Researcher: Which surface of the head completion nuclease does this nanobody cover? Here are the starting sequences, each numbered sequentially.

Target: MAGRNTIKTKFECRNPAKYVGDPSNIICRSSWERFFASNLDNNPQVEKWASEEIAIKYVSPKDGEVHRYFVDFLVKFKSGKVVLVEVKPFGQTQPPQKPKKNSNKAVARYHEEYMTFAVNQAKWHAAREFCKRNGFTFEVVTENELRKLGMPI

Nanobody: QVQLVESGGGLVQPGGSLRLSCAASGSNFNNYIVGWYRQAPGKQRELVAHIILGRIANYADSVKGRFTISRDNAKNTVYLQMNSLKPEDTAVYYCNERRVWIRGVPDDDDLPDESWGQGTQVTVSS

Predicted structure:
């Protein structure tokens, strides 16, 4: 369930003044992102937040070209701290394991999984550099953090 | 051509106030993180304040509660209101914009990734 794609649905926030962007058009792509967004919306220590409103350039290892990706969340706390957040299953932060069998299908799947991992690493490297330049913090939130926030997964 | 023109610097006594302005031409603040940096003699240029997504202000710890950044989209101008000025605030203040991609805002690949103004001197001295 965690990190799985569901049908994209609009998120209805209870505190639209906290949202940066159009609060009638907040998109969450998974149940994990909806849970995290609800947590931001309800957290009194969060002054402002945004979902997929800002994009960062990165160089894709697939083609060596510059691409852009939208960061899952931007969060400003009342303390003044600004955090960019990516929500991802822990397993996708790790290199995929090599297949036990060397069939054409198993090798092709491994290659696809490894390329996905490499693209994510390139994105997060770019996000960390962007945050460093702007005095922000970059965080990857996994099921471990979501469980601490009370998600039953 | 992108140009950033600062104004409003000057000499002021400790505890005084100044308002800096930065007018942009050739660019639109909606595509940029826009803000102020400062550099004192012999020191590195440091962030003072900037605005992200047009609504999120971020400040250096040394100026929190004393400085306020704002912008006027109609005038394509960003402001820095500086109150309770201290001798430590003495520096050349630079306007900066850094390209960012914002959902729903048109992008222009011909615009530069970053631009700086010429700087305006702020001197806080008794």
């Amino acid at each position: 369930m965690a990190g799985r794609n569901t049908i994209k649905t609009k998120f209805e926030c209870r505190n639209p003044a906290k949202y940066v962007g159009d609060p009638s058009n907040i998109i969450c792509r998974s149940s994990w992102e909806r849970f995290f967004a609800s947590n931001l919306d309800n957290n009194p220590q969060v002054e402002k937040w945004a979902s997929e409103e800002i994009a960062i350039k990165y160089v894709s290892p697939k083609d060596g070209e510059v691409h852009r990706y939208f960061v899952d969340f931007l969060v400003k706390f009342k303390s003044g701290k600004v955090v960019l957040v990516e929500v991802k299953p822990f397993g996708q932060t790790q290199p995929p394991q090599k297949p036990k069998k060397n069939s054409n299908k198993a090798v092709a799947r491994y290659h696809e999984e490894y390329m996905t991992f490499a693209v994510n690493q390139a994105k997060w490297h770019a996000a960390r550099e962007f945050c460093k330049r702007n005095g922000f913090t970059f965080e990857v939130v996994t099921e471990n953090e979501l469980r601490k926030l009370g998600m039953p997964i | 051509q992108v140009q950033l023109v600062e104004s409003g610097g000057g000499l002021v006594q400790p505890g005084g106030s100044l308002r800096l302005s930065c007018a942009a031409s050739g660019s639109n603040f909606n595509n940029y993180i826009v803000g102020w940096y400062r550099q004192a003699p012999g020191k590195q240029r440091e962030l003072v304040a900037h605005i992200i997504l047009g609504r999120i202000a971020n400040y250096a710890d040394s100026v929190k509660g004393r400085f306020t950044i704002s912008r006027d989209n109609a005038k394509n101008t960003v402001y820095l209101q500086m109150n309770s000025l201290k001798p430590e605030d003495t520096a050349v203040y630079y306007c900066n914009e850094r390209r960012v991609w914002i959902r729903g805002v048109p992008d222009d690949d011909d615009l530069p990734d970053e631009s700086w103004g010429q700087g305006t001197q702020v001197t806080v001295s008794s």

Modeller: It covers strands and loops with greasy side chains, including V20, I54 and L74, among charged ones, plus a helix end running from F130 to F136. All structures and binding outcomes here come from computer models, not measurements.

Researcher: I'll name the binder's residues first and their target partners second, taking the start as the baseline. Consider I102L+R103I+D107N in CDR3. I102 grazes E53, R103 makes a salt bridge and backbone hydrogen bonds around E53, and D107 pairs with R68. Would one anticipate weaker binding?

Modeller: Yes, weaker binding is anticipated. I103 only rests against the target's F70, L102 stays peripheral, and N107 just brushes R68. Losing two charge pairs and those hydrogen bonds probably explains it.

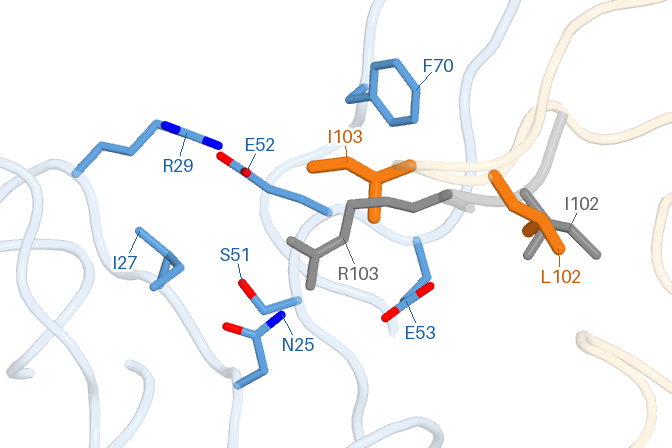
R103I and I102L near the target's E52, E53 and F70, with old side chains gray, new ones orange and target residues blue. The close-ups each come from a single predicted structure, whose polar contacts are dashed; the text counts only contacts that most of the models share.

Researcher: In CDR2, H50 lies against N134 and F136, L53 against V20, E53 and I54, and I56 against V20, L74 and K76. Is H50Y+L53F+I56L a neutral change?

Modeller: No, it's predicted to be detrimental. Y50 adds a hydrogen bond to the target's N134 backbone, but F53 loses I54 and L56 loses L74. The original shapes may fit this greasy patch better.

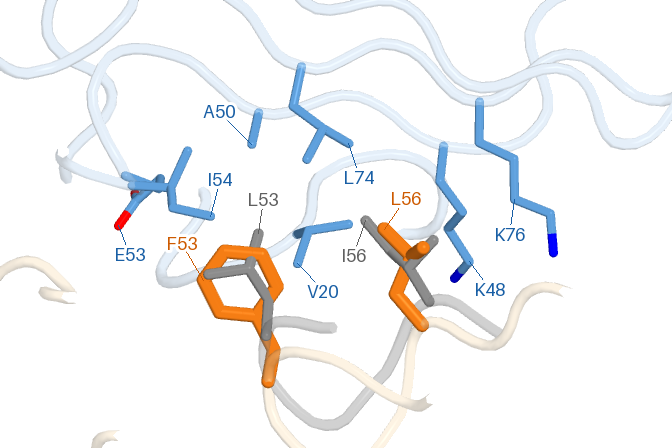
L53F and I56L beside the target's V20, I54, L74 and K76.

Researcher: With H50S+L53F+I56T at those same contacts, does the binder hold on as well as before?

Modeller: No, it's expected to hold on less well. F53 keeps leucine's partners this time, but S50 gives up the target's F136 and T56 retains only K76. The smaller, polar side chains probably bury less hydrophobic surface.

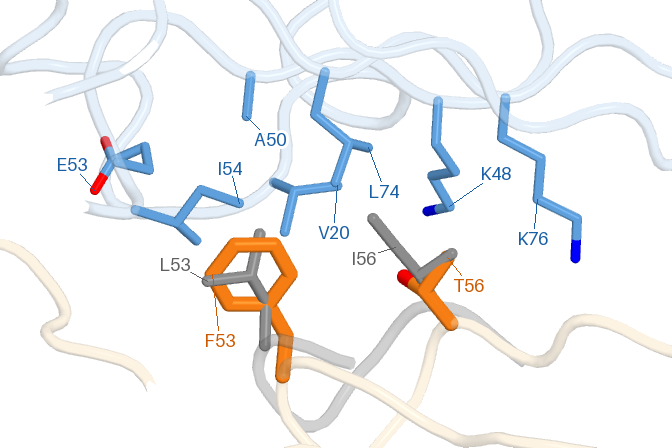
L53F and I56T with the target's V20, E53, I54 and K76.

Researcher: R98 hydrogen-bonds to N134 near the like-charged R133, while I102 and R103 face E53. If R98L+I102H+R103F were the only difference, would binding remain the same?

Modeller: No, it would be predicted to decrease. L98 trades its hydrogen bond for contact with the target's F130, and H102 makes only light contact. F103 lies against R29 and E52 with a backbone bond, but cannot form a salt bridge, a plausible cost.

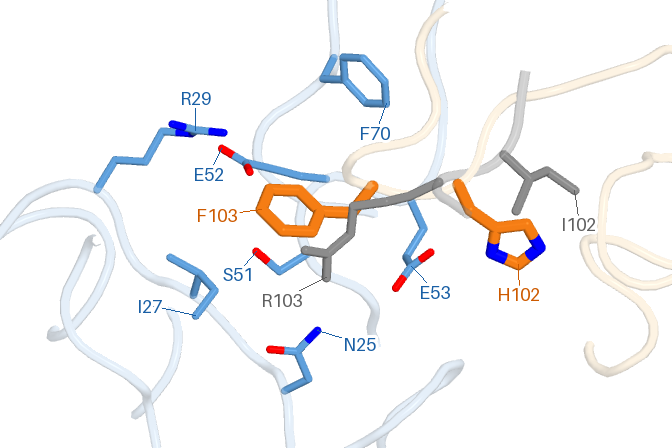
R103F and I102H near the target's R29, E52 and E53.

Researcher: Take R55E+R98Q. R55 touches V20 near K48, and R98 bonds to N134 near R133. Would one anticipate weaker binding?

Modeller: No, one would anticipate better binding, so this becomes the baseline. E55 forms a salt bridge with the target's K48. Q98 keeps the N134 bond and settles against R133, and the binder's H50 gains hydrogen bonds to N134. Both swaps remove likely repulsion between positive charges, though their shares can't be separated.

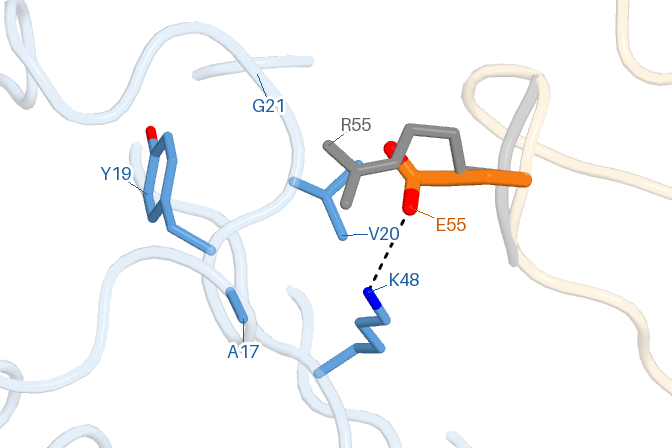
R55E beside the target's V20 and K48.

Researcher: I52 touches F136, and A57 makes a backbone hydrogen bond with K76. Is I52V+A57L neutral?

Modeller: Yes, about neutral in the predictions, and the baseline stays. Both contacts survive, presumably because valine is still hydrophobic and a backbone bond needs no particular side chain.

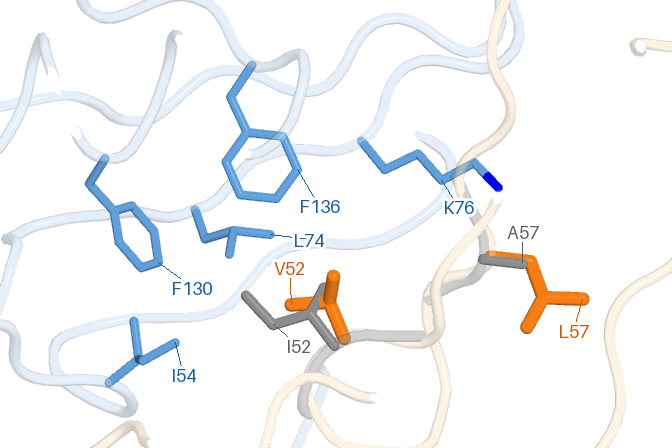
I52V and A57L with the target's K76 and F136.

Researcher: I33, in CDR1, touches F130. N58 bonds to the N134 backbone and touches F136, and R103 pairs with E53. Does I33L+N58D+R103H hold on as well?

Modeller: No, its modelled hold is weaker. L33 reaches more of the target, but D58 touches only V82, lacking asparagine's side-chain hydrogen-bond donor. H103 keeps a backbone bond to E53 without the salt bridge. Either polar loss could be responsible.

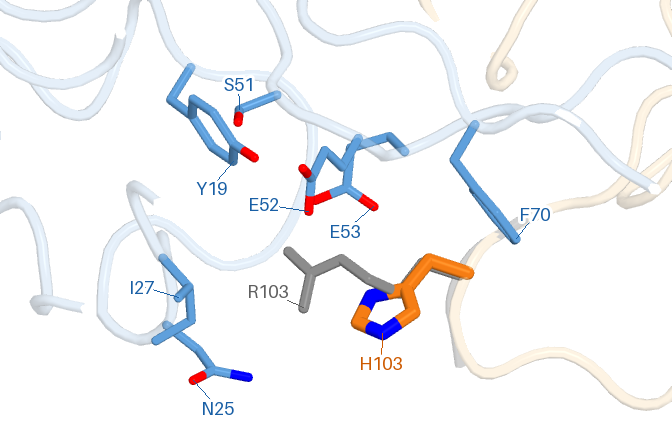
R103H near the target's E52, E53 and F70.

Researcher: H50 now hydrogen-bonds to N134 and its backbone, and E114 skims R133. With only H50Y+E114I changed, would binding remain the same?

Modeller: No, it's predicted to fall sharply. I114 touches the target's R133, and Y50 still meets N134 and F136, but without hydrogen bonds. The binder's L47 and N58 lose their grip there too. Tyrosine may crowd this corner, although removing a negative charge near R133 could also matter.

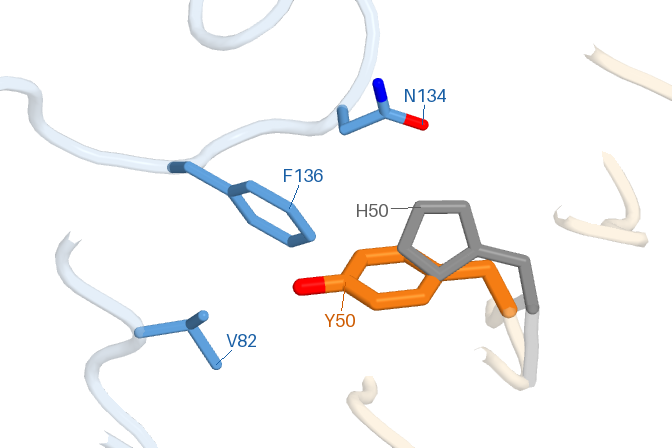
H50Y beside the target's V82, N134 and F136.

Researcher: V34 has no lasting contact. W101 pairs backbones with A55 and lies against R68, which D107 salt-bridges. Would one anticipate V34I+W101M+D107P to bind less well?

Modeller: No, comparable binding is anticipated, leaving the baseline unchanged. I34 stays clear of the target. M101 keeps tryptophan's contacts and adds F70, perhaps offsetting the salt bridge that P107 cannot make.

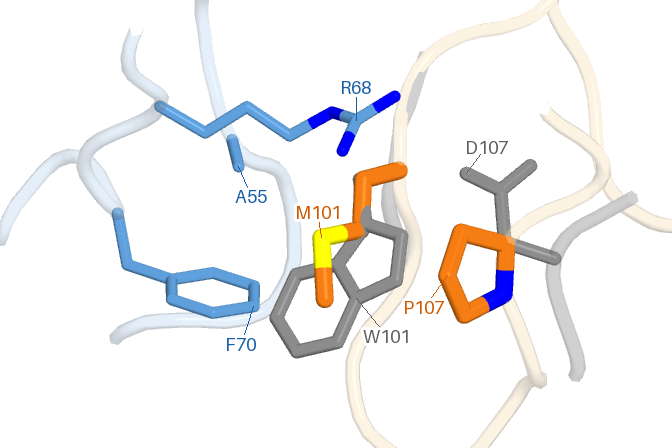
W101M and D107P with the target's A55, R68 and F70.

Researcher: L53 sits against V20, E53 and I54, and V100 against F130. Is L53F+V100F neutral?

Modeller: No, it's computed to be detrimental. F53 exchanges the target's E53 for L74 and F100 adds I54, while the binder's E55 slips off V20 and Q98 off R133. The rings may displace their neighbours.

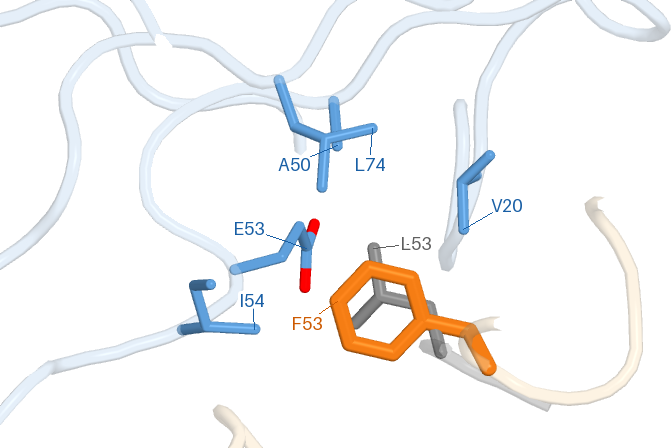
L53F among the target's V20, I54 and L74.

Researcher: I56 touches V20 and K76, Q98 bonds to N134, and D113 pairs with K57. Does I56Y+Q98G+D113E hold on as well?

Modeller: No, it's predicted to hold on far less well, and it docks differently. Y56 moves to the target's V82 and F136, while G98 and E113 have no stable partners. Three anchors change together, so none can be singled out.

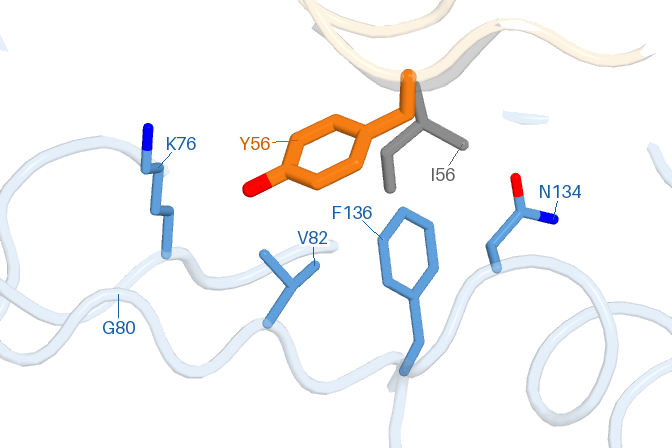
I56Y, with the old binder laid onto the new pose, near the target's K76, V82 and F136.

Researcher: L53 meets V20, E53 and I54, while E55 touches V20 and pairs with K48. If L53H+E55I were the only difference, would binding remain the same?

Modeller: No, it would be expected to decrease. H53 puts a polar ring against the target's V20 and I54, and I55 only grazes V20 and K48. The missing salt bridge is a likely contributor.

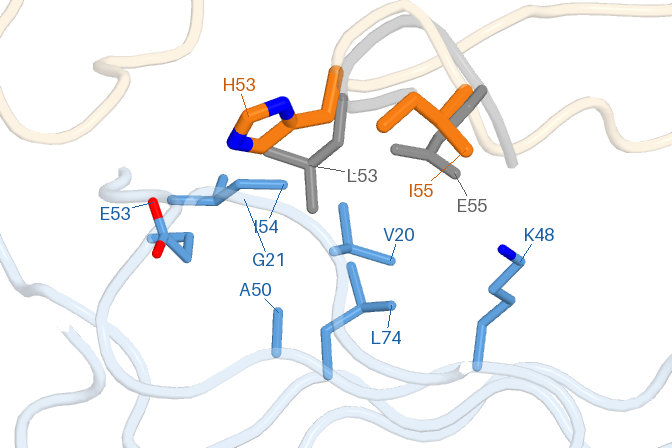
L53H and E55I near the target's V20, K48 and I54.

Researcher: Consider A57L+W101M+D107P. A57 and W101 make backbone bonds with K76 and A55 respectively, and D107 pairs with R68. Would one anticipate weaker binding?

Modeller: No, better binding is anticipated, and all three swaps enter the baseline. Both backbone bonds persist, M101 adds the target's F70, and P107 leaves the interface. The binder's I56 also reaches K48 and L74. Packing may improve, but these swaps appeared in neutral designs earlier, and the contacts don't clearly explain the difference.

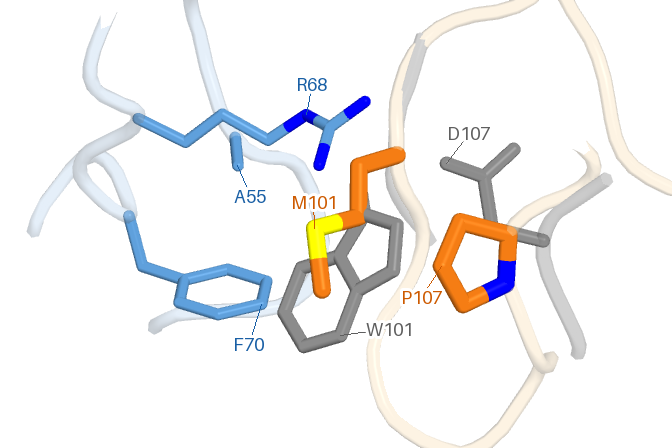
W101M and D107P beside the target's A55, R68 and F70.

Researcher: I52 rests on F136, and I102 lightly touches E53, I54 and F70. Is I52V+I102N neutral?

Modeller: No, it's predicted to be beneficial, making this the baseline. V52 keeps the target's F136, which the binder's I33 now touches too. N102 remains marginal, and the binder's R103 loses backbone bonds but lies against the target's E52. Asparagine may suit that acidic edge, though neither swap is tested alone.

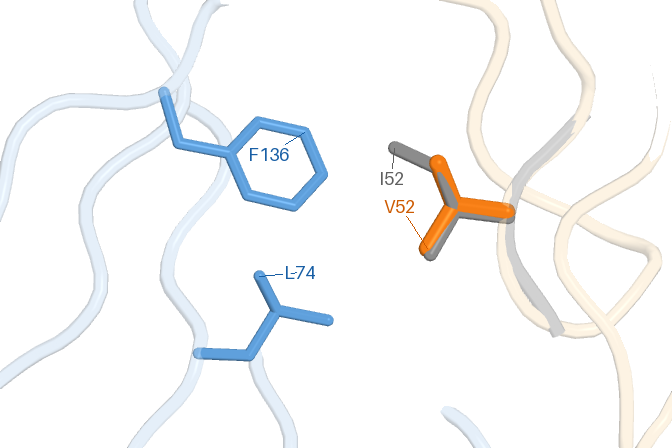
I52V with the target's L74 and F136.

Researcher: N58 touches V82 and bonds to the N134 backbone. R103 now salt-bridges E52, close to R29. Does N58I+R103E hold on as well?

Modeller: No, a weaker hold is predicted. I58 touches the target's V82 and F136 but loses the hydrogen bond. E103 makes no persistent contact, plausibly repelled by E52 and E53.

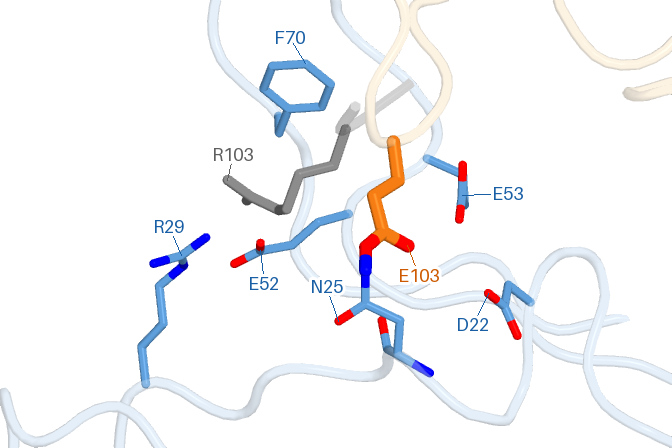
R103E near the target's R29, E52 and E53.

Researcher: Which design comes out best overall?

Modeller: The one carrying I52V+R55E+A57L+R98Q+W101M+I102N+D107P. It has a confidently modelled interface and is predicted to bind far better than the start.

Its sequence is: QVQLVESGGGLVQPGGSLRLSCAASGSNFNNYIVGWYRQAPGKQRELVAHIVLGEILNYADSVKGRFTISRDNAKNTVYLQMNSLKPEDTAVYYCNEQRVMNRGVPPDDDLPDESWGQGTQVTVSS

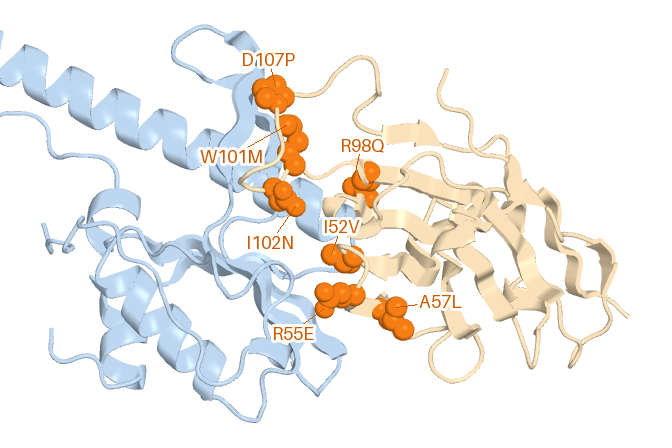
The whole final complex, with the target pale blue, the binder pale orange and side chains that differ from the start as orange spheres.

Researcher: So what does this target want from a binder?

Modeller: The predictions favor matched charges: glutamate at binder position 55 for the target's K48, arginine at 103 for E52 and E53, aspartate at 113 for K57, and neutral glutamine at 98 beside R133. They favor hydrogen bonds to the target's N134 from the binder's H50, N58 and Q98.

Moderate-sized hydrophobic side chains carry the rest: the binder's L53 and I56 over the target's V20, I54 and L74, and its I33, V52 and V100 around F130 and F136. Binder positions 57 and 101 supply backbone bonds and tolerate different side chains, while the salt bridge from 107 appears dispensable.

Since every design combines swaps, the cautions are inferences: avoid larger rings at binder positions 50, 53 and 56, positive charge at 55 and 98, and replacing R103.